# Mutating a nanobody against a Bacillaceae sigma-70 family factor

The starting design is a 118-residue nanobody (VHH) set against a mostly helical surface of a sigma-70 family RNA polymerase sigma factor from Bacillaceae. All structures and binding outcomes here come from computation, and none is measured.

Target sequence: MTNVRETILEWFYLYSNDVYNFLVYYTCTTDVEDLVQEVFIKAGRGLHSYKNQSSPKTWLFTIARNTAIDKARKKETKISKNSTTFDERFWEQQT

Starting design: QVQLQESGGGLVQAGGSLRLSCAASGSISGIFEEGWYRQAPGKEREFVAAIIMGEYTLYADSVKGRFTISRDNAKNTVYLQMNSLKPEDTAVYYCAVRLSYRTTRMYWGQGTQVTVSS

Modelled complex:
Amino acid sequence: MTNVRETILEWFYLYSNDVYNFLVYYTCTTDVEDLVQEVFIKAGRGLHSYKNQSSPKTWLFTIARNTAIDKARKKETKISKNSTTFDERFWEQQT
Amino acid sequence: QVQLQESGGGLVQAGGSLRLSCAASGSISGIFEEGWYRQAPGKEREFVAAIIMGEYTLYADSVKGRFTISRDNAKNTVYLQMNSLKPEDTAVYYCAVRLSYRTTRMYWGQGTQVTVSS
Repeated sequence: MTNVRETILEWFYLYSNDVYNFLVYYTCTTDVEDLVQEVFIKAGRGLHSYKNQSSPKTWLFTIARNTAIDKARKKETKISKNSTTFDERFWEQQT
Repeated sequence: QVQLQESGGGLVQAGGSLRLSCAASGSISGIFEEGWYRQAPGKEREFVAAIIMGEYTLYADSVKGRFTISRDNAKNTVYLQMNSLKPEDTAVYYCAVRLSYRTTRMYWGQGTQVTVSS
């Protein structure tokens, strides 16, 4: 990857709605647009660590899950009862 | 609703510098895009610079290397530092904000005149 900004803005175009829908499901709230943006900020900051071992979508969902968990610890955000059975492959298949 | 208040415009000689400010107020729960556009007499409004998601800066080619966009999170204010100004930079500069990537609604400031004399 030759340009972090270019890569992340492209992934935002391609995947931001998928990340949004995942976060709505995971957090049980539709007030997640700030979380979506935080996911892509974190992805940009961590892009050097991404070794193409998973799809970009799967990697973004992992970041999204971790971001939601961190938010819940700070603000006691309610987490979906499905959060204890997270499976990246299940969410990768969602469109 | 969002209100945008611009300041810092004025008259400057070619080669000079100006710093524009845009203070945002109102009901703001998040910002997707914040930036600057300009409109010269007889021309269409054109993109100058933006910050996307508070992180990713974009610039028009005509201003790259001369203009710098930045923000102060504590003041909820966006700045445009304009260096090495040229007469062709003369325009009304508008602050613009888009609150959500899921809508096309843009909020605009009133505009501030920048005039660069030769």

Numbering runs sequentially along each chain rather than following an antibody scheme. In the binder's CDR1, the Ile31 backbone hydrogen-bonds to target Gln37, and Phe32 rests on target Phe12. In CDR2, Met53 lies against target Phe12, Gln37, Phe40 and Ile41, while Ile52, Tyr56 and Leu58 gather around target Leu9 and Glu55 pairs with target Arg45. CDR3 residues Ser100, Tyr101 and Arg102 all meet target Glu33.

Each trial mutates the parent sequence, meaning the best design so far, and is compared with it.

## Trial 1: p.Ser29Tyr/p.Ser100Val

Binder Ser29 grazes target Asp34, and Ser100 hydrogen-bonds to target Glu33. According to the prediction, this pair makes the binder far worse at holding the target. No reliable pose emerges. Valine cannot replace the serine's hydrogen bond, though the bulky tyrosine could also be responsible.

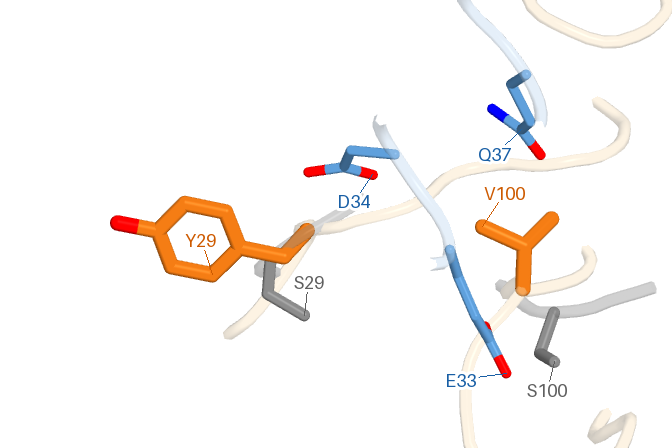
p.Ser29Tyr/p.Ser100Val laid onto the parent pose near target Glu33, Asp34 and Gln37, with old side chains gray, new ones orange and target residues blue. The close-ups each come from a single predicted structure, whose polar contacts are dashed; the text goes by what most predictions agree on, which may be fewer bonds.

## Trial 2: p.Tyr56Asn/p.Tyr101Ile

Binder Tyr56 lies against target Arg5, Ile8 and Leu9 and hydrogen-bonds to the target's Phe40 backbone. Tyr101 covers target Phe12, Glu33 and Val36. The predicted binding verdict is much worsened. The binder has no dependable placement, plausibly because two broad rings give way to smaller side chains.

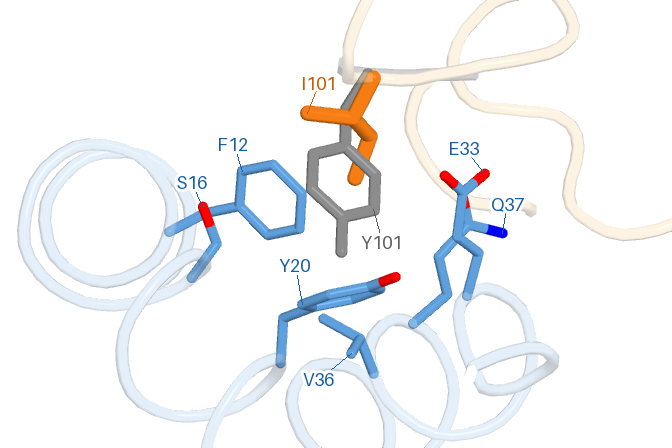
p.Tyr101Ile overlaid on the parent pose beside target Phe12, Glu33 and Val36.

## Trial 3: p.Gly30Gln/p.Phe32Leu

Binder Gly30 only brushes target Asp34, while Phe32 contacts target Phe12. Far weaker binding is computed for the pair. The pose is uncertain, and either the lost ring contact or the added length at position 30 might be the cause.

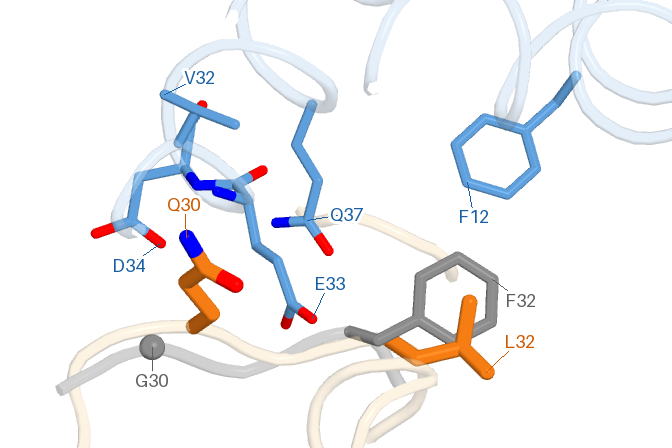
p.Gly30Gln/p.Phe32Leu overlaid on the parent pose near target Phe12, Asp34 and Gln37.

## Trial 4: p.Tyr56Ile

This mutation replaces only the binder tyrosine that spans target Arg5, Ile8 and Leu9 and reaches the Phe40 backbone. Judged against the parent sequence, the variant's predicted hold is much looser. No trustworthy pose remains. Isoleucine lacks both the reach and the hydroxyl, which probably matter in this parent's arrangement of CDR2.

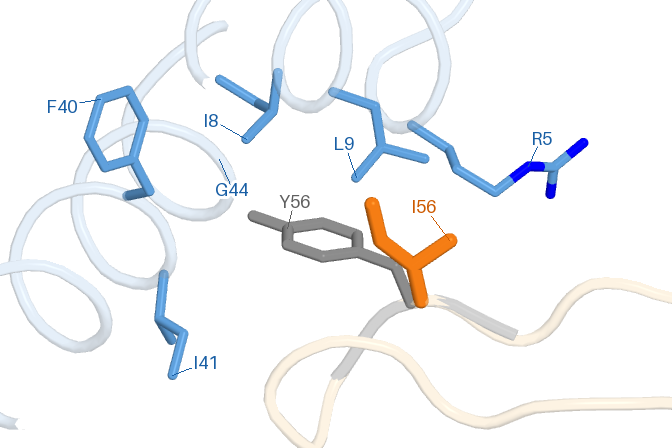
p.Tyr56Ile overlaid on the parent pose among target Arg5, Ile8, Leu9 and Phe40.

## Trial 5: p.Ser100Asp

Binder Ser100, the hydrogen-bond partner of target Glu33, changes alone. Per the model, aspartate probably lowers affinity sharply. The complex is not placed with confidence. The likely reason is that a hydrogen-bond donor becomes a negative charge facing another negative charge.

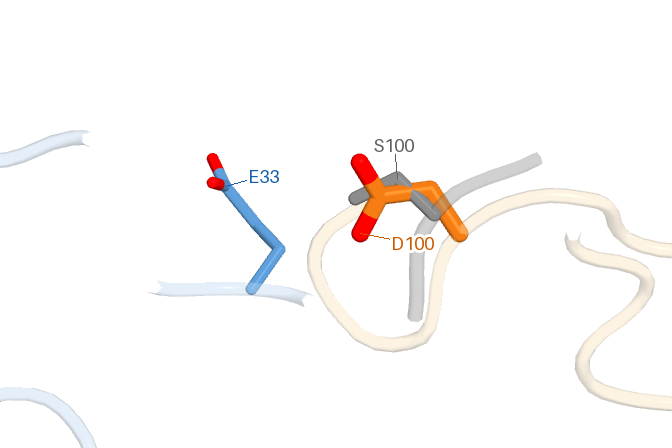
p.Ser100Asp beside target Glu33.

## Trial 6: p.Gly30Asn

Binder Gly30 has no side chain and makes only glancing contact with target Asp34. The prediction is that asparagine makes the binder better at holding the target. Asn30 hydrogen-bonds to target Gln37, so its short amide appears to reach a polar partner that glycine leaves unused. This variant becomes the parent sequence.

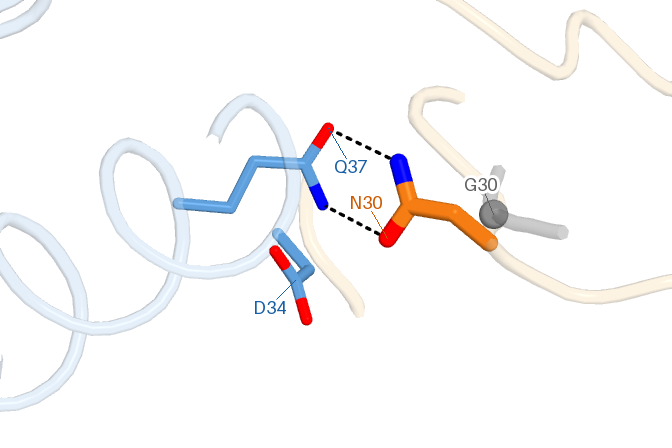
p.Gly30Asn near target Asp34 and Gln37.

## Trial 7: p.Glu55Asp/p.Ser100Arg

Binder Glu55 rests on target Ile41 and forms a salt bridge with target Arg45, while Ser100 bonds to target Glu33. The modelled verdict on binding is greatly worsened. No credible pose results, although both new charges complement the nearby target residues. Aspartate may be too short for the bridge, or arginine too large for the serine's place.

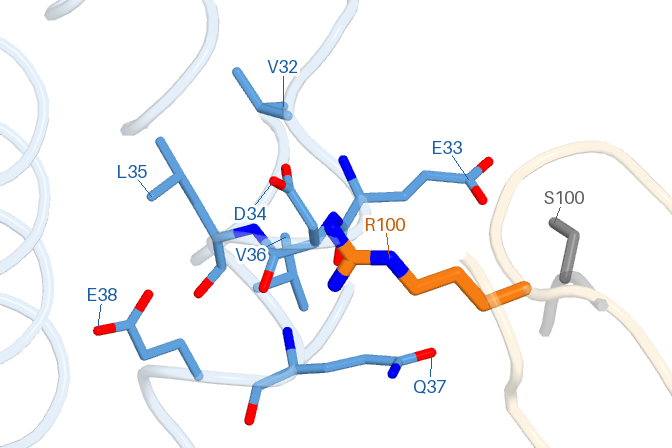
p.Ser100Arg overlaid on the parent pose near target Glu33, Asp34 and Gln37.

## Trial 8: p.Leu58Lys/p.Tyr101Phe

Binder Leu58 touches target Leu9, and Tyr101 sits on target Phe12, Glu33 and Val36. Computed binding is tighter with these mutations. Lys58 and Phe101 keep the same partners, so the contacts do not explain the gain. Dropping the hydroxyl may suit this partly nonpolar patch, but neither mutation is tested alone. Both enter the parent sequence.

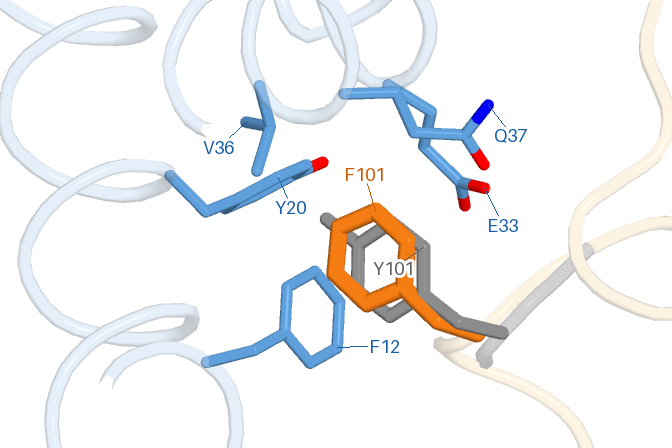
p.Tyr101Phe against target Phe12, Glu33 and Val36.

## Trial 9: p.Ser100Pro/p.Phe101Leu

Binder Ser100 bonds to target Glu33, and neighbouring Phe101 covers target Phe12, Glu33 and Val36. Relative to the parent sequence, the modelled hold is far looser. The binder finds no convincing position. Proline removes a donor and constrains the loop, and leucine gives up the flat ring, so either could be costly.

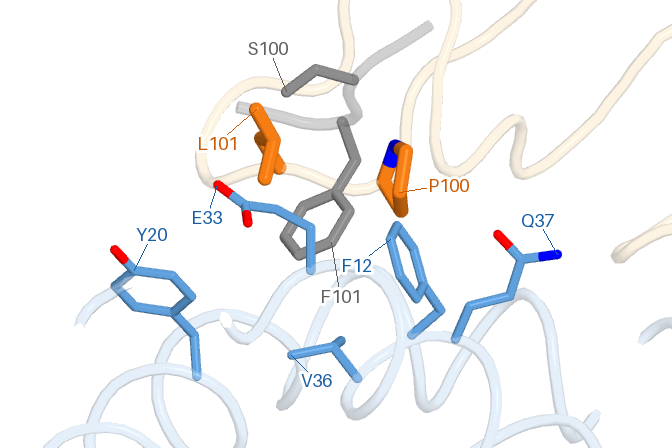
p.Ser100Pro/p.Phe101Leu near target Phe12, Glu33 and Val36.

## Trial 10: p.Phe32Tyr/p.Ser100Gln

Binder Phe32 meets target Phe12, and Ser100 donates its hydrogen bond to target Glu33. The model suggests that this pair lowers affinity. Tyr32 keeps the Phe12 contact, but Gln100 merely leans on Glu33. Binder Tyr56 gains target Ile41, and Phe101 gains target Ser16 and Tyr20. The lost hydrogen bond may outweigh this extra packing, though the new hydroxyl could also contribute.

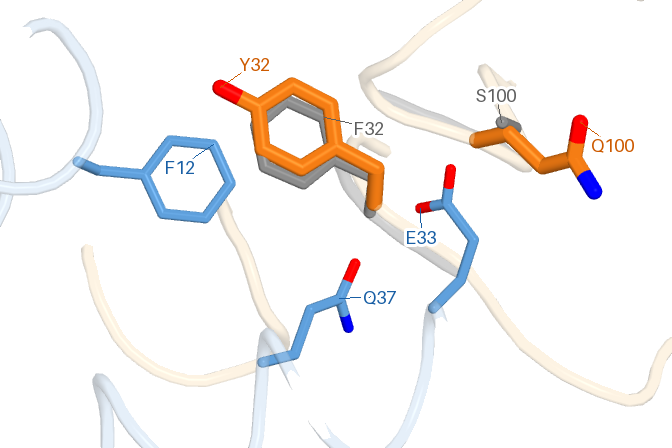
p.Phe32Tyr/p.Ser100Gln with target Phe12, Glu33 and Gln37.

## Trial 11: p.Lys58Leu/p.Arg102Leu

Binder Lys58 contacts target Leu9, and Arg102 lies along target Tyr20 and Glu33. According to the prediction, the two leucines leave the binder much worse at holding the target. Both retain the old partners. Since the starting design accommodates Leu58, suspicion falls on removing the positive charge near Glu33, but this is not isolated.

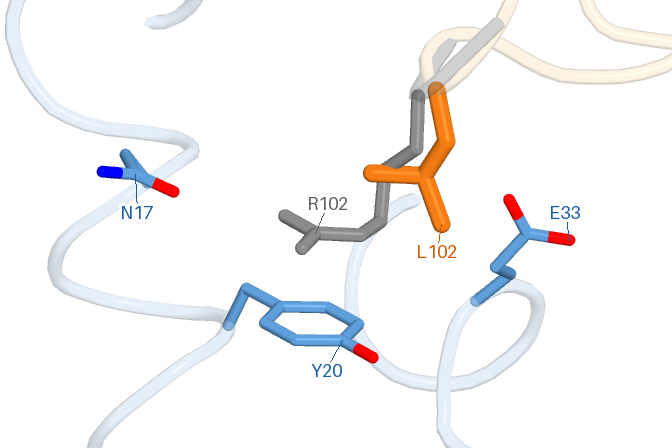
p.Arg102Leu beside target Asn17, Tyr20 and Glu33.

## Trial 12: p.Ile31Leu/p.Phe32Ile

In this parent, binder Ile31 only skims target Gln37, and Phe32 rests on target Phe12. Predicted binding is markedly worsened. Leu31 still skims Gln37, and Ile32 touches both Phe12 and Gln37. Binder Tyr56 and Phe101 gain the same contacts as in trial 10, but Asn30 loses its bond to target Gln37 and Lys58 leaves target Leu9. Reshaping CDR1 seems to disturb contacts beyond the mutated sites.

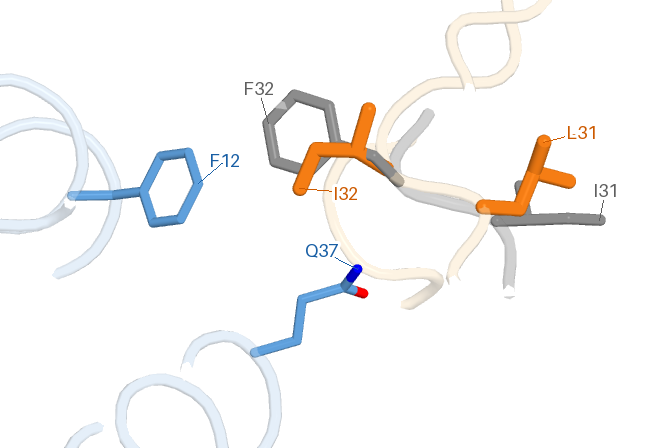
p.Ile31Leu/p.Phe32Ile near target Phe12 and Gln37.

## Trial 13: p.Gly54Ser/p.Phe101Tyr

Binder Gly54 has no persistent target contact, while Phe101 covers target Phe12, Glu33 and Val36. Weaker binding is computed for this pair. Ser54 also has no lasting partner, Tyr101 keeps the ring's contacts, and binder Arg102 gains a salt bridge with target Glu33, so the contacts do not account for the loss. The result agrees with a preference for Phe101, but CDR2 might equally need glycine's flexibility.

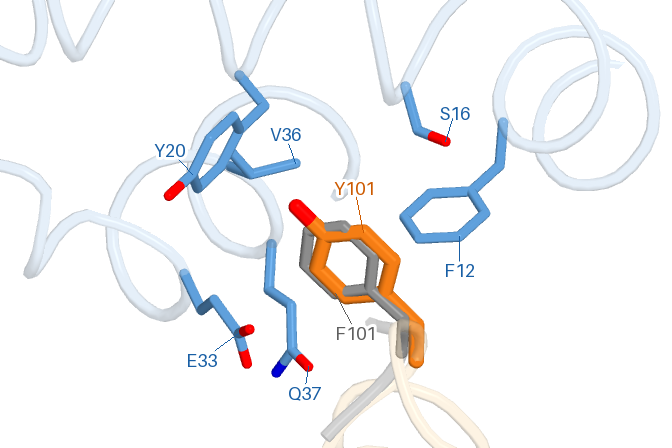
p.Phe101Tyr against target Phe12, Glu33 and Val36.

## Trial 14: p.Asn30Thr/p.Tyr56Glu

Binder Asn30 bonds to target Gln37, and Tyr56 engages target Arg5, Ile8, Leu9 and the Phe40 backbone. Compared with the parent sequence, the expected hold is far looser. No secure pose appears. Threonine may fall short of Gln37, and glutamate brings charge to a largely nonpolar site, despite the nearby arginine.

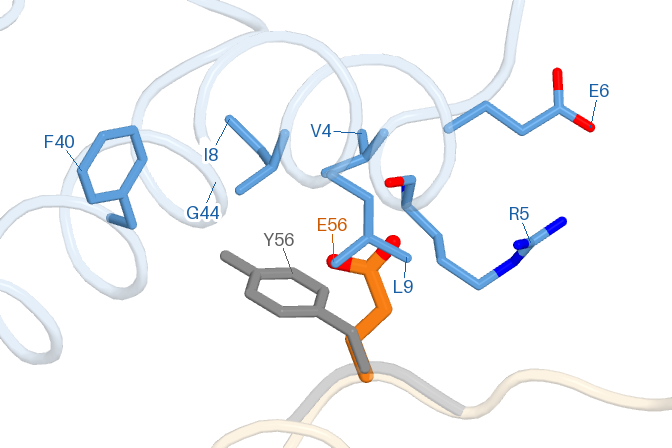
p.Tyr56Glu overlaid on the parent pose near target Arg5, Ile8, Leu9 and Phe40.

## Trial 15: p.Phe32Gln/p.Tyr56Gly

These mutations replace the binder ring on target Phe12 and the one on target Arg5, Ile8 and Leu9. Per the model, they probably reduce affinity greatly. The placement becomes unreliable, as might follow from stripping hydrophobic surface out of two loops at once.

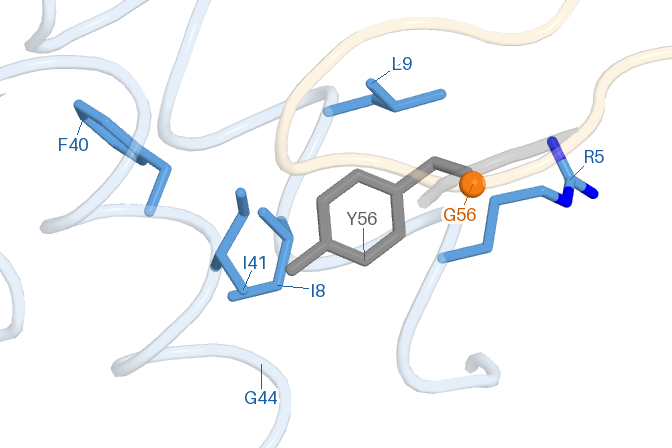
p.Tyr56Gly overlaid on the parent pose near target Arg5, Ile8, Leu9 and Phe40.

## Trial 16: p.Tyr56Ile/p.Thr57Pro

Binder Tyr56 holds its site by target Arg5, Ile8, Leu9 and Phe40, and the Thr57 backbone hydrogen-bonds to target Arg5. The prediction has this pair making the binder better at holding the target. Ile56 now contacts target Arg5, Ile41 and Trp91, Pro57 sits on target Phe86 and Glu88, and Asn30 adds packing against target Asp34.

The same isoleucine fares badly in trial 4. Proline may shape CDR2 so that it meets the target's C-terminal segment and gives isoleucine a different site. However, proline is never tested alone, and the parent has also changed at positions 30, 58 and 101. Both mutations join the parent sequence.

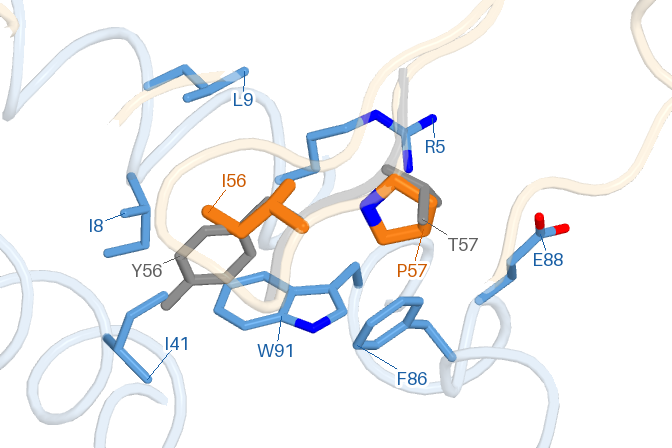
p.Tyr56Ile/p.Thr57Pro, with the old binder laid onto the new pose, near target Arg5, Ile41, Phe86, Glu88 and Trp91.

## Trial 17: p.Phe101Trp/p.Arg102Val

Binder Phe101 now contacts target Phe12, Glu33, Val36 and Gln37, and its backbone bonds to Glu33. Arg102 hydrogen-bonds to target Asn17 and lies along Tyr20 and Glu33. The computed verdict is severely worsened binding. The pose cannot be trusted. Tryptophan may overfill the site, while valine loses arginine's reach and charge.

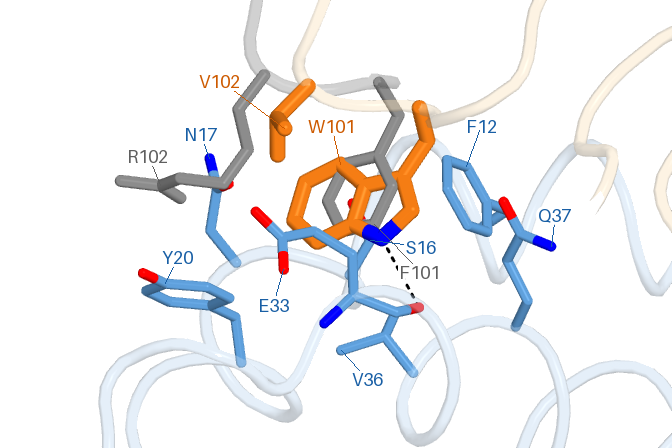
p.Phe101Trp/p.Arg102Val among target Phe12, Asn17, Tyr20, Glu33 and Val36.

## Trial 18: p.Gly54Met/p.Glu55Phe

Binder Gly54 grazes target Phe86, and Glu55 rests on target Ile41 while pairing with target Arg45. Much weaker binding is computed for these mutations. The pose shifts: Met54 brushes target Gln37 and Ile41, Phe55 contacts target Ile8 and Ile41, and Ile56 also gains Ile8. The salt bridge disappears, along with the bond from Asn30 to target Gln37 and Met53's contacts with target Phe40 and Ile41. The added bulk probably displaces more useful interactions than it creates.

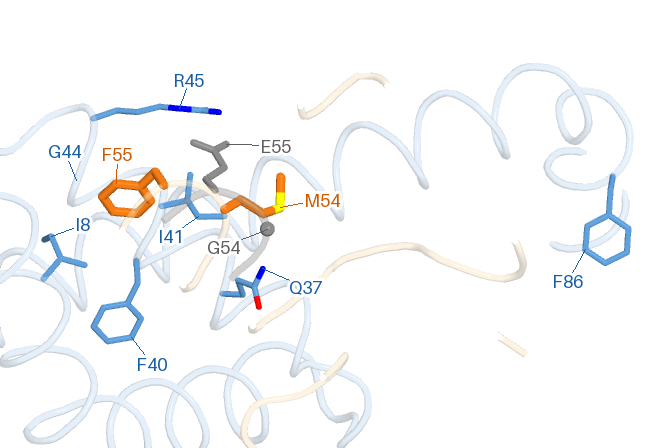
p.Gly54Met/p.Glu55Phe near target Ile8, Gln37, Ile41 and Arg45.

## The final design and what the target favors

The best design comes from trial 16 and carries p.Gly30Asn/p.Tyr56Ile/p.Thr57Pro/p.Leu58Lys/p.Tyr101Phe. It is predicted to bind far better than the starting design, with a confidently modelled interface.

Final design: QVQLQESGGGLVQAGGSLRLSCAASGSISNIFEEGWYRQAPGKEREFVAAIIMGEIPKYADSVKGRFTISRDNAKNTVYLQMNSLKPEDTAVYYCAVRLSFRTTRMYWGQGTQVTVSS

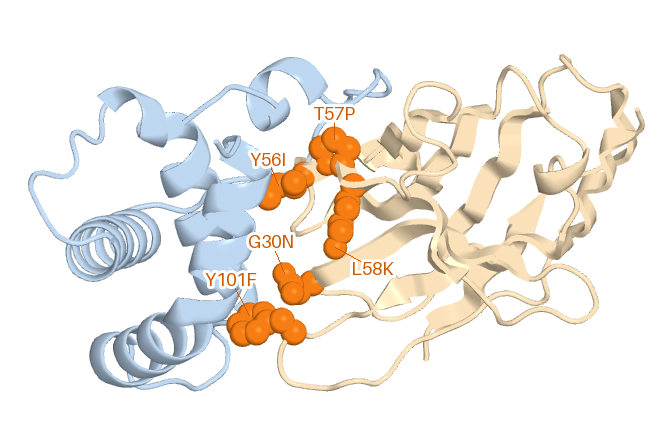
The whole final complex, with the target pale blue, the binder pale orange and side chains that differ from the start as orange spheres.

The predictions favor a hydrophobic centre over target Phe12, Val36, Phe40 and Ile41, supplied by binder Phe32, Met53 and Phe101. Variants with non-aromatic residues at 32 or 101 all fare badly, although each carries a second mutation.

Around that centre, they favor polar side chains of matching length: Asn30 for target Gln37, Ser100 for target Glu33, Glu55 for target Arg45, and Arg102 for target Asn17, Tyr20 and Glu33. The evidence is cleanest at binder positions 30 and 100, where single mutations are tested.

Binder position 56 depends on context, favoring tyrosine in the original loop and isoleucine in the design with Pro57. In that design, binder Ile51 and Arg71 also contact target Phe86, Tyr59 bonds to target Glu88, and Asn73 touches target Ser80. Framework Lys64 lies near the like charge of target Arg5, a possible liability that remains untested.

The predictions argue against an acid at binder position 100, bulky hydrophobic residues at 54 and 55 together, and shrinking Tyr56 on its own. They also discourage trading the polar partners of target Glu33, Gln37 and Arg45 for extra packing.